The target is a DUF5318 domain-containing protein from Geodermatophilaceae.

Target sequence, possibly a single domain: MDYSLHRRAVLADVQAGSTGLFEVCDASPYLTRAARYHGQPTDETCPVCRRERLTMVNYVYGEALGHVAGQAKTDAELARMDAMQEEFSVYAVEVCRGCGWNHLDCSYVLGTEPAPGSSPQRGRQRARGRTATEQR

Starting nanobody, numbered sequentially along the chain: EVQLVESGGGLVQAGGSLRLFCAASGFTVSDFAMAWLRQAPGKRREWVALIRIRGSTSYADSVKDRFTISRDNAKNTVSLQMNSLKPEDTAIYFCARIQFQIVELWGQGTQVTVSS

Computed backbone of the complex, before any changes:
């Protein structure tokens, strides 16, 4: 699922002044730490501060995960979980380690295929989803 | 281990009041934006109230001036004070954690039923 339209709407509200910078640059201490230790650098510049490149962090969710749900995982950890063949969702989150901008980039499902060497997350599909800004 | 558990729901007469509680475990509520959502039978889930990390609050128009969201950092809870209740407030109420500009985690909900 792809969240690019929601991302564009949030940034438009910030540019128009209807949403404050501090309201969207609200990365928690947990997300900030996850970006430092579990994050992957990207080539994209932060759309708010324009001074730093974004970091991508993966979070995992699913009923089968129990207490692991809501934790950040590295690519190596995701590959191990995928191989266990229990379905779970991955939330790929962009975060600026400088200003605290963060947004859900996409979500996809792993652990559904029994074959080793299954397609990596690069085959994930972009789609619209529900977001926190719809709750204003 | 990360969990949200709602409580305080029940049956109440129109015009009455009720206070909902949300206990968080595995994280500190003041580190996140927190919200209450509700879902009436046969209807879409709708947001009700939001408290942001810095403490500012927002409410749906239908509950403004009747409902108050607050948090208690010592007890690690979020609460919703509901006054002047109406039959249309009947719903399952969910506590939610907001991350990444989305509802990232929510609990099982607590039923509120307002009789006329």
């Amino acid at each position: 699922m792809d969240y690019s339209l929601h991302r564009r709407a949030v940034l438009a509200d910030v540019q128009a002044g209807s949403t404050g910078l501090f309201e969207v640059c609200d990365a928690s201490p947990y997300l900030t730490r996850a970006a430092r230790y579990h994050g992957q650098p990207t080539d994209e510049t932060c759309p708010v501060c324009r001074r730093e490149r974004l970091t991508m962090v993966n979070y995992v969710y699913g009923e089968a995960l129990g207490h692991v749900a809501g934790q950040a995982k590295t690519d190596a950890e995701l590959a191990r979980m995928d191989a266990m063949q229990e379905e779970f969702s991955v939330y790929a989150v962009e975060v600026c380690r400088g200003c605290g901008w963060n947004h859900l980039d996409c979500s996809y499902v792993l652990g559904t295929e029994p074959a080793p060497g299954s397609s990596p997350q690069r085959g994930r599909q972009r789609a619209r989803g529900r977001t926190a800004t719809e709750q204003r | 281990e990360v969990q949200l558990v709602e409580s305080g729901g029940g049956l109440v007469q129109a015009g009455g009041s009720l206070r909902l509680f949300c206990a968080a475990s595995g994280f500190t509520v003041s580190d996140f934006a927190m919200a209450w959502l509700r879902q009436a039978p046969g209807k879409r889930r709708e947001w009700v109230a939001l408290i942001r990390i810095r403490g500012s609050t927002s409410y749906a128009d239908s509950v403004k001036d009747r409902f108050t969201i607050s948090r208690d950092n010592a007890k690690n809870t979020v609460s919703l004070q509901m006054n002047s209740l109406k039959p249309e407030d009947t719903a399952i109420y969910f506590c939610a954690r907001i991350q990444f500009q989305i509802v990232e985690l929510w609990g099982q909900g607590t039923q509120v039923t307002v009789s006329s």

Every structure here, and every gain, loss or tie in binding, is computed rather than measured.

T28I+F32W+I102M, applied to the starting binder, yields a far looser predicted binder. Before these swaps, CDR1's Thr28 grazes the target's Tyr30, Phe32 rests against target Ser28 and Tyr30, and CDR3's Ile102 lies against target Tyr91 and Leu104. Afterwards the binder cannot be placed reliably. A bulkier tryptophan or a more flexible methionine might spoil a close fit, but the three effects cannot be separated. The starting binder remains the working design.

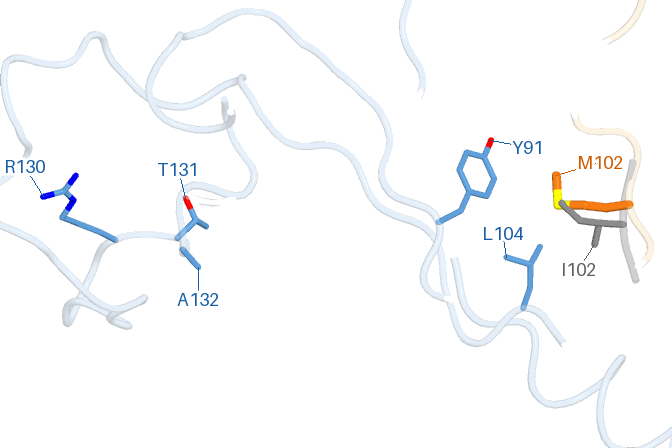
I102M near target Tyr91 and Leu104, with the old side chain gray, the new one orange and target residues blue. The close-ups each come from a single predicted structure, whose polar contacts are dashed; some don't hold up in repeat predictions, and the text doesn't count them.

The predicted effect of F27L+F32L+F100L on target engagement is a large reduction. In CDR1, Phe27 brushes target Tyr30 and Phe32 sits against it. CDR3's Phe100 nestles among target Leu31, Tyr59, Val93, His103 and Leu104, while its backbone hydrogen-bonds to target Asn102 and Leu104. Leucine is still hydrophobic but lacks the broad, flat ring. No dependable pose emerges, and lost packing around Phe100 is a plausible cause, though untested alone.

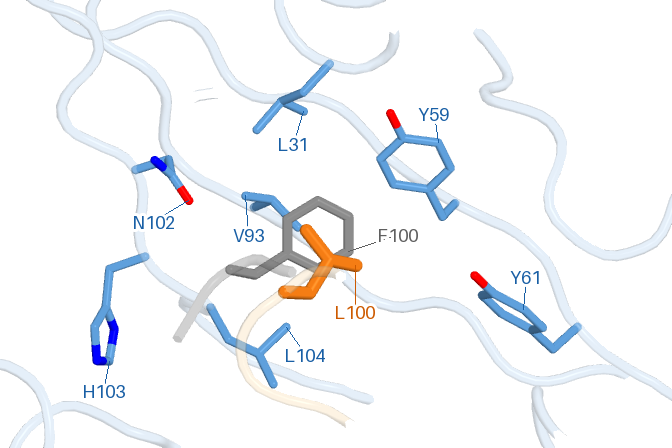
F100L among target Leu31, Tyr59, Val93, His103 and Leu104.

For D31Q, the computed call is binding about level with the working design. CDR1's Asp31 touches target Pro29 and Tyr30. Glutamine keeps both contacts and adds a hydrogen bond to Tyr30, while the pose shifts. This position apparently does not need a negative charge, and an extra hydrogen bond need not bring a net gain. The swap is not kept.

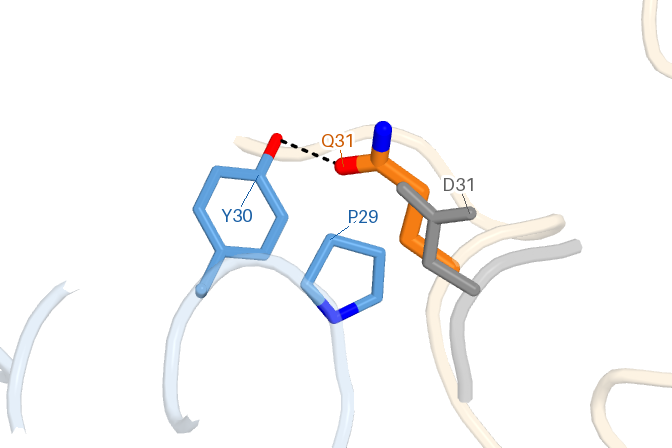
D31Q beside target Pro29 and Tyr30.

With R54E+Q101L, the binder is predicted to grip the target far worse. CDR2's Arg54 leans on target Phe22, and CDR3's Gln101 hydrogen-bonds to the backbone of target Val24 while resting against His103. Glutamate reverses the charge at 54, and leucine's side chain cannot hydrogen-bond. Either could explain why the model finds no trustworthy arrangement.

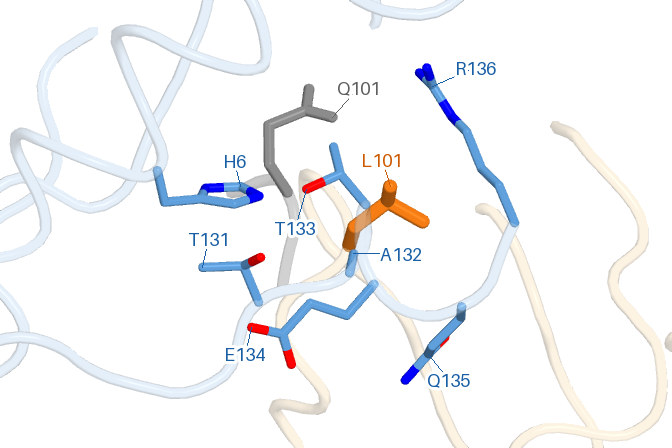
Q101L, laid onto the earlier design's pose, with target His6 and Thr131 through Arg136.

Introduced into the working design, I53L+R54S+E104D is a predicted setback. In CDR2, Ile53 contacts target Asp26 and Arg54 contacts target Phe22. CDR3's Glu104 both lies against and hydrogen-bonds to target Tyr61. The new side chains change the branching at 53 and shorten the reach at 54 and 104. The resulting pose is too uncertain to show which contacts survive.

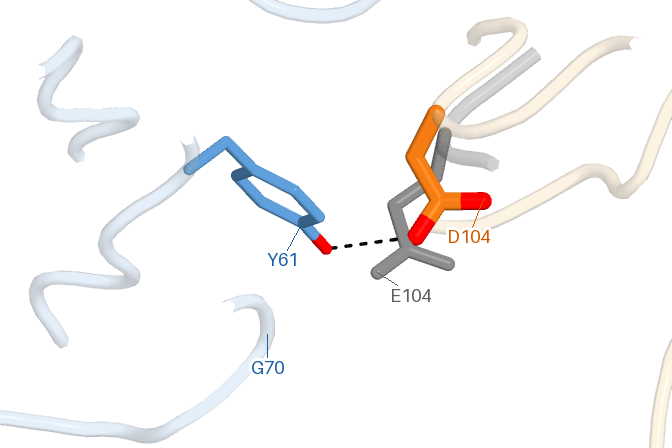
E104D, from I53L+R54S+E104D, with target Tyr61 and Gly70.

If A33S+R54S+E104D were made, binding would probably be severely compromised. CDR1's Ala33 has no steady contact with the target, and again the altered binder finds no reliable placement. This design and the previous one share R54S+E104D, which casts suspicion on shortening the side chains that reach target Phe22 and Tyr61. It does not establish which matters more, or clear the accompanying swaps.

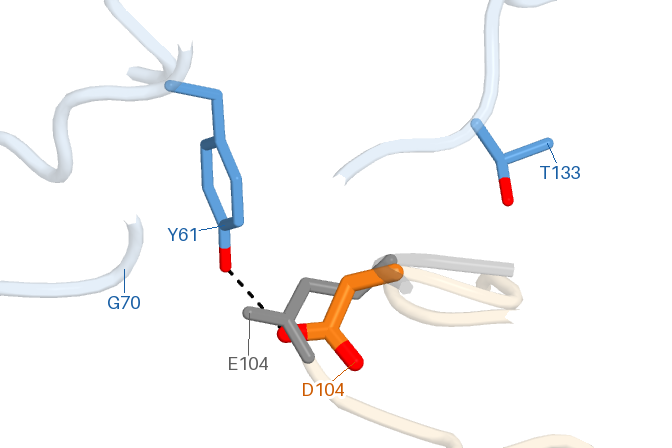
E104D, from A33S+R54S+E104D, with target Tyr61, Gly70 and Thr133.

Q99D, applied alone, yields a much looser binder in the prediction. CDR3's Gln99 hydrogen-bonds to target Ser28, whereas the aspartate version has no credible pose. Here the loss belongs to a single swap. Aspartate is shorter, negatively charged and lacks the amide's hydrogen-bond donor, so it may fail to reach the serine or bring charge where it is poorly tolerated.

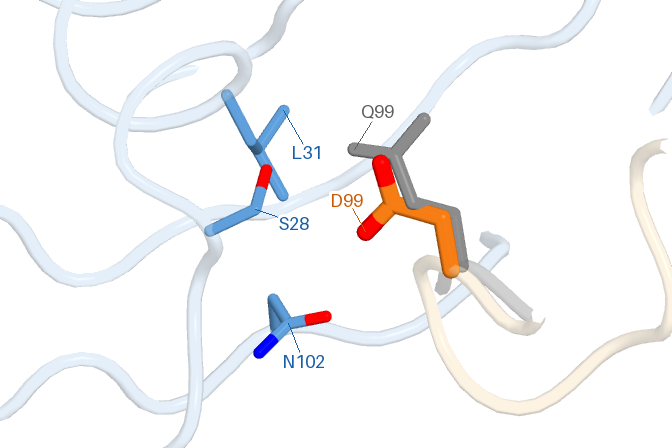
Q99D with target Ser28, Leu31 and Asn102.

The modelled effect of F27N+F100Y is a steep drop in engagement. Asparagine replaces the CDR1 ring that skims target Tyr30, and tyrosine adds a hydroxyl to the CDR3 ring lodged among target Leu31, Tyr59 and Val93. The complex can no longer be modelled with confidence. A snug, largely hydrophobic site might reject that hydroxyl, but both designs that alter Phe100 also remove the ring at 27, so either position could be responsible.

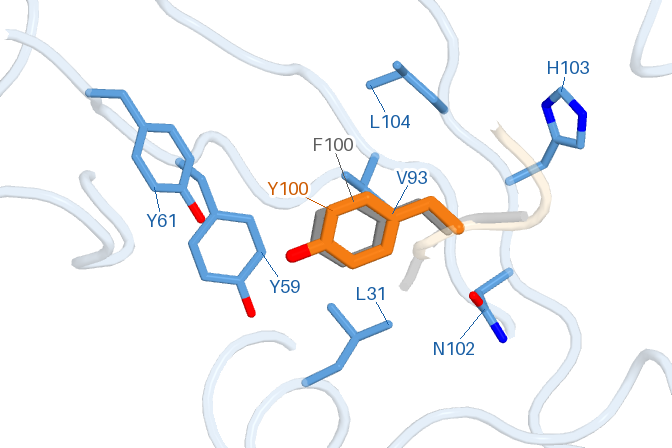
F100Y among target Leu31, Tyr59, Val93, His103 and Leu104.

For F27W+S58T, the computed call is improved binding, and this becomes the working design. CDR1's Trp27 has no steady target contact, where Phe27 grazed Tyr30, and CDR2's position 58 has none before or after. The gains appear elsewhere: binder Arg54 hydrogen-bonds to the backbone of target Phe22, and binder Leu105 meets target Tyr61. The swaps may help by adjusting how the loops sit, but their own contacts do not explain the result.

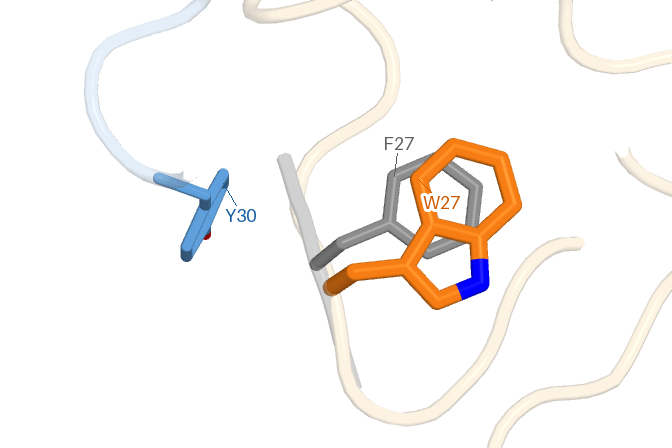
F27W near target Tyr30.

With I98L, the binder is expected to grip worse than the new working design. Neither side chain at this CDR3 position makes steady contact with the target. Binder Gln101 gains a contact with target Val24, but the recently acquired Arg54 hydrogen bond and Leu105 contact both disappear. Moving a branch point seems enough to disturb the interface indirectly. Ile98 stays.

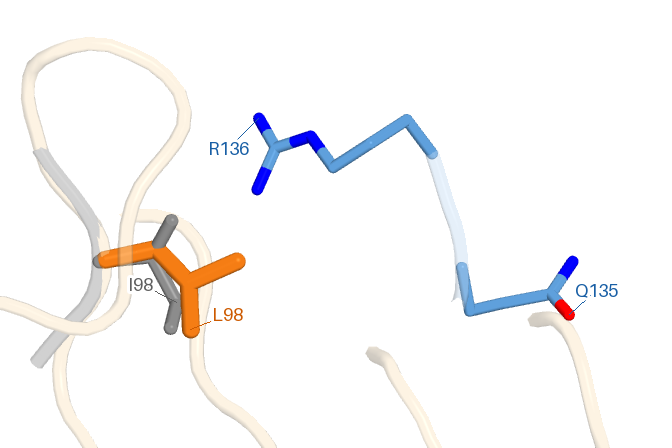
I98L with target Gln135 and Arg136.

Introduced together, L50D+Q101Y is a major setback for predicted binding. CDR2's Leu50 has no steady target contact, while Gln101 in the working design hydrogen-bonds to the backbone of target Val24 and Asn102 and touches His103. No convincing pose remains. A rigid tyrosine is unlikely to reproduce the amide's bonds, and a charge at 50 could also unsettle the nanobody itself.

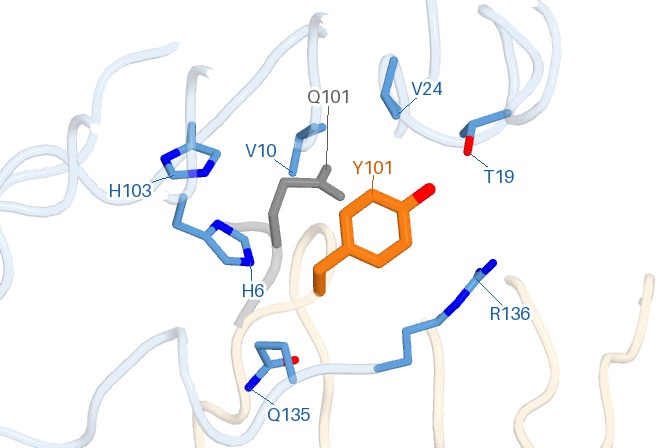
Q101Y, laid onto the earlier design's pose, with target His6, Val24 and His103.

If E104I were made, binding would probably be weakened. Binder Glu104's hydrogen bond and packing with target Tyr61 give way to an isoleucine contact with target Tyr91. The pose shifts: binder Gln101 meets target Val24 and binder Ile102 meets target Tyr3 and His6, while binder Leu105 leaves Tyr61. The new contacts apparently do not repay that loss. Together with the aspartate designs, this suggests that Tyr61 suits a partner both long and polar.

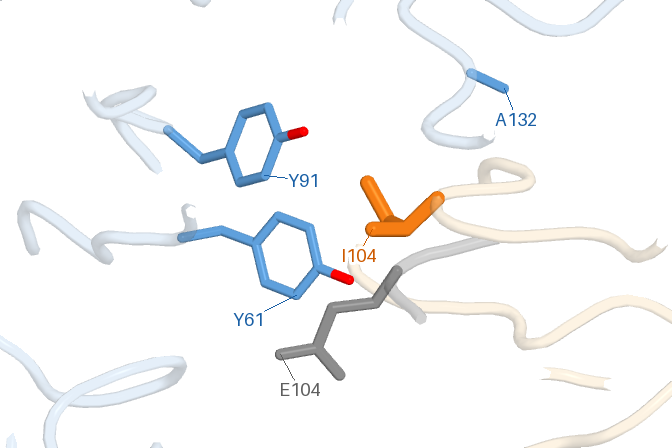
E104I with target Tyr61, Tyr91 and Ala132.

G26V+D31Y+L50A yields a far tighter predicted binder and becomes the working design. In CDR1, Val26 lightly touches target Tyr30, which Gly26 did not steadily reach. Tyr31 lies against target Pro29 and Tyr30, whereas Asp31 in the outgoing design touched and hydrogen-bonded to Tyr30. Position 50 still makes no steady contact. Elsewhere, binder Thr28 gains a backbone hydrogen bond to Tyr30 and Gln101 meets target Val24, although Arg54 loses its bond to target Phe22. Aromatic rings pack well against proline and tyrosine, making Tyr31 a plausible contributor, but the gain belongs to the three swaps together.

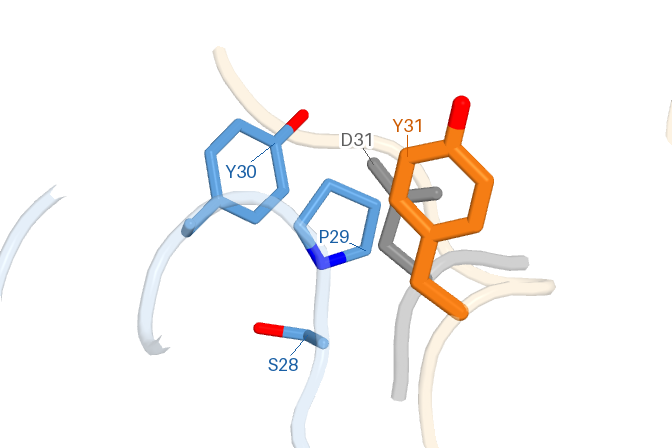
D31Y beside target Ser28, Pro29 and Tyr30.

The predicted effect of T58V+Q101E is a large loss of engagement. CDR2's Thr58 has no steady target contact, and CDR3's Gln101 now lies against target Val24 and His103. After the swaps the binder's position is unresolved. Glutamate keeps glutamine's shape but cannot donate a hydrogen bond, and it may be repelled by target Glu23 and Asp26. All three replacements of Gln101 accompany large losses, though each comes with another swap.

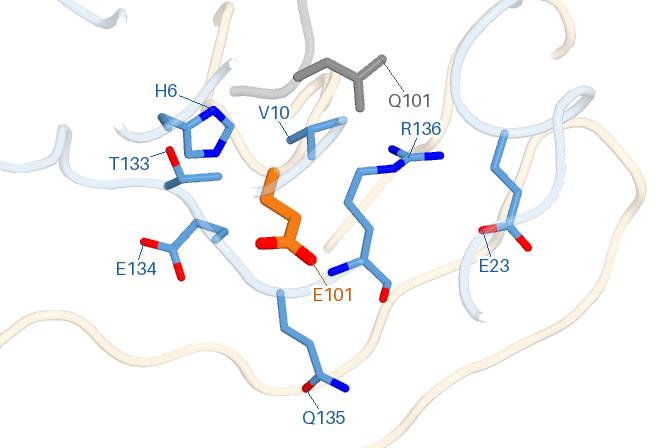
Q101E, laid onto the earlier design's pose, with target His6, Val10 and Glu23.

For Y31A, the computed call is weakened binding, so Tyr31 stays. Alanine still touches target Tyr30 but no longer reaches Pro29, and the binder's framework Glu1 loses its contact with target His67. This single swap shows that the tyrosine contributes in the model. Since glutamine also touched both target residues without improving on aspartate, the advantage may lie in the ring's broad surface.

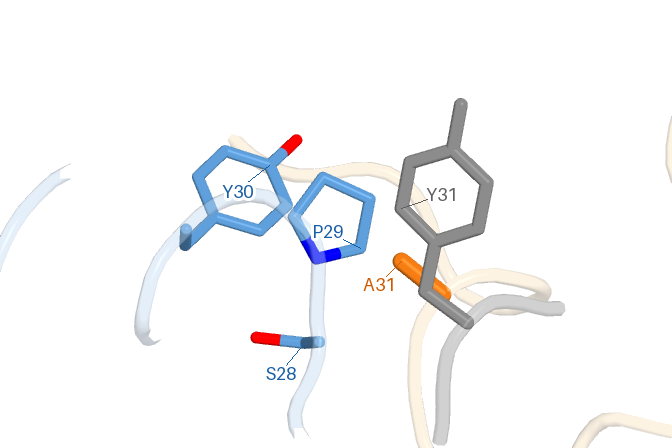
Y31A beside target Ser28, Pro29 and Tyr30.

With I98K, the binder is predicted to grip the target better, and the swap is kept. Where CDR3's Ile98 made no steady contact, lysine hydrogen-bonds to the backbone of target Glu23 and forms a salt bridge with target Asp26. Its long, positively charged side chain appears to reach an acidic patch that neither isoleucine nor leucine can satisfy.

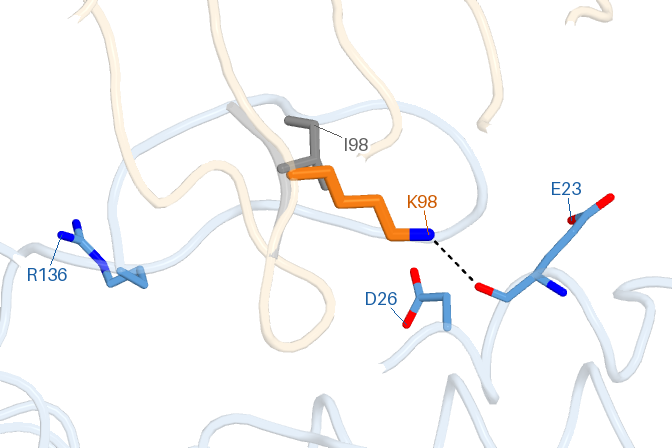
I98K with target Glu23, Asp26 and Arg136.

The best design overall carries G26V+F27W+D31Y+L50A+S58T+I98K. It is predicted to bind far better than the starting nanobody, with a confidently modelled interface.

Final sequence: EVQLVESGGGLVQAGGSLRLFCAASVWTVSYFAMAWLRQAPGKRREWVAAIRIRGSTTYADSVKDRFTISRDNAKNTVSLQMNSLKPEDTAIYFCARKQFQIVELWGQGTQVTVSS

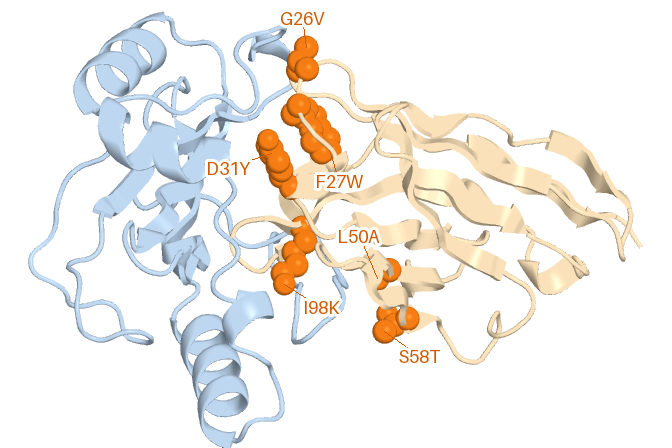
The whole final complex, with the target pale blue, the binder pale orange and side chains that differ from the start as orange spheres.

Against this target, the predictions favor a CDR3 that combines hydrophobic packing with well-placed polar groups. Binder Phe100 fills the site formed by target Leu31, Tyr59, Val93, His103 and Leu104, with Ile102 alongside on target Tyr91 and Leu104. Gln101 offers a neutral amide to the target's backbone and Asp26, and Glu104 reaches target Tyr61. Glutamine is also preferred to aspartate at binder position 99.

The target's Pro29 and Tyr30 favor aromatic cover from CDR1, supplied in the final model by Trp27, Tyr31 and Phe32, with hydrogen bonds from Thr28. Its acidic Glu23 and Asp26 favor long, positive side chains: binder Arg52 pairs with Glu23 and Lys98 with Asp26, while Arg54 rests on neighboring Phe22.

The clearest things to avoid, each predicted to hurt on its own, are aspartate at binder position 99, leucine at 98, isoleucine at 104 and trimming Tyr31 to alanine. Replacing Phe32, Arg54, Phe100, Gln101 or Ile102 also looks risky, although that evidence comes only from combined swaps.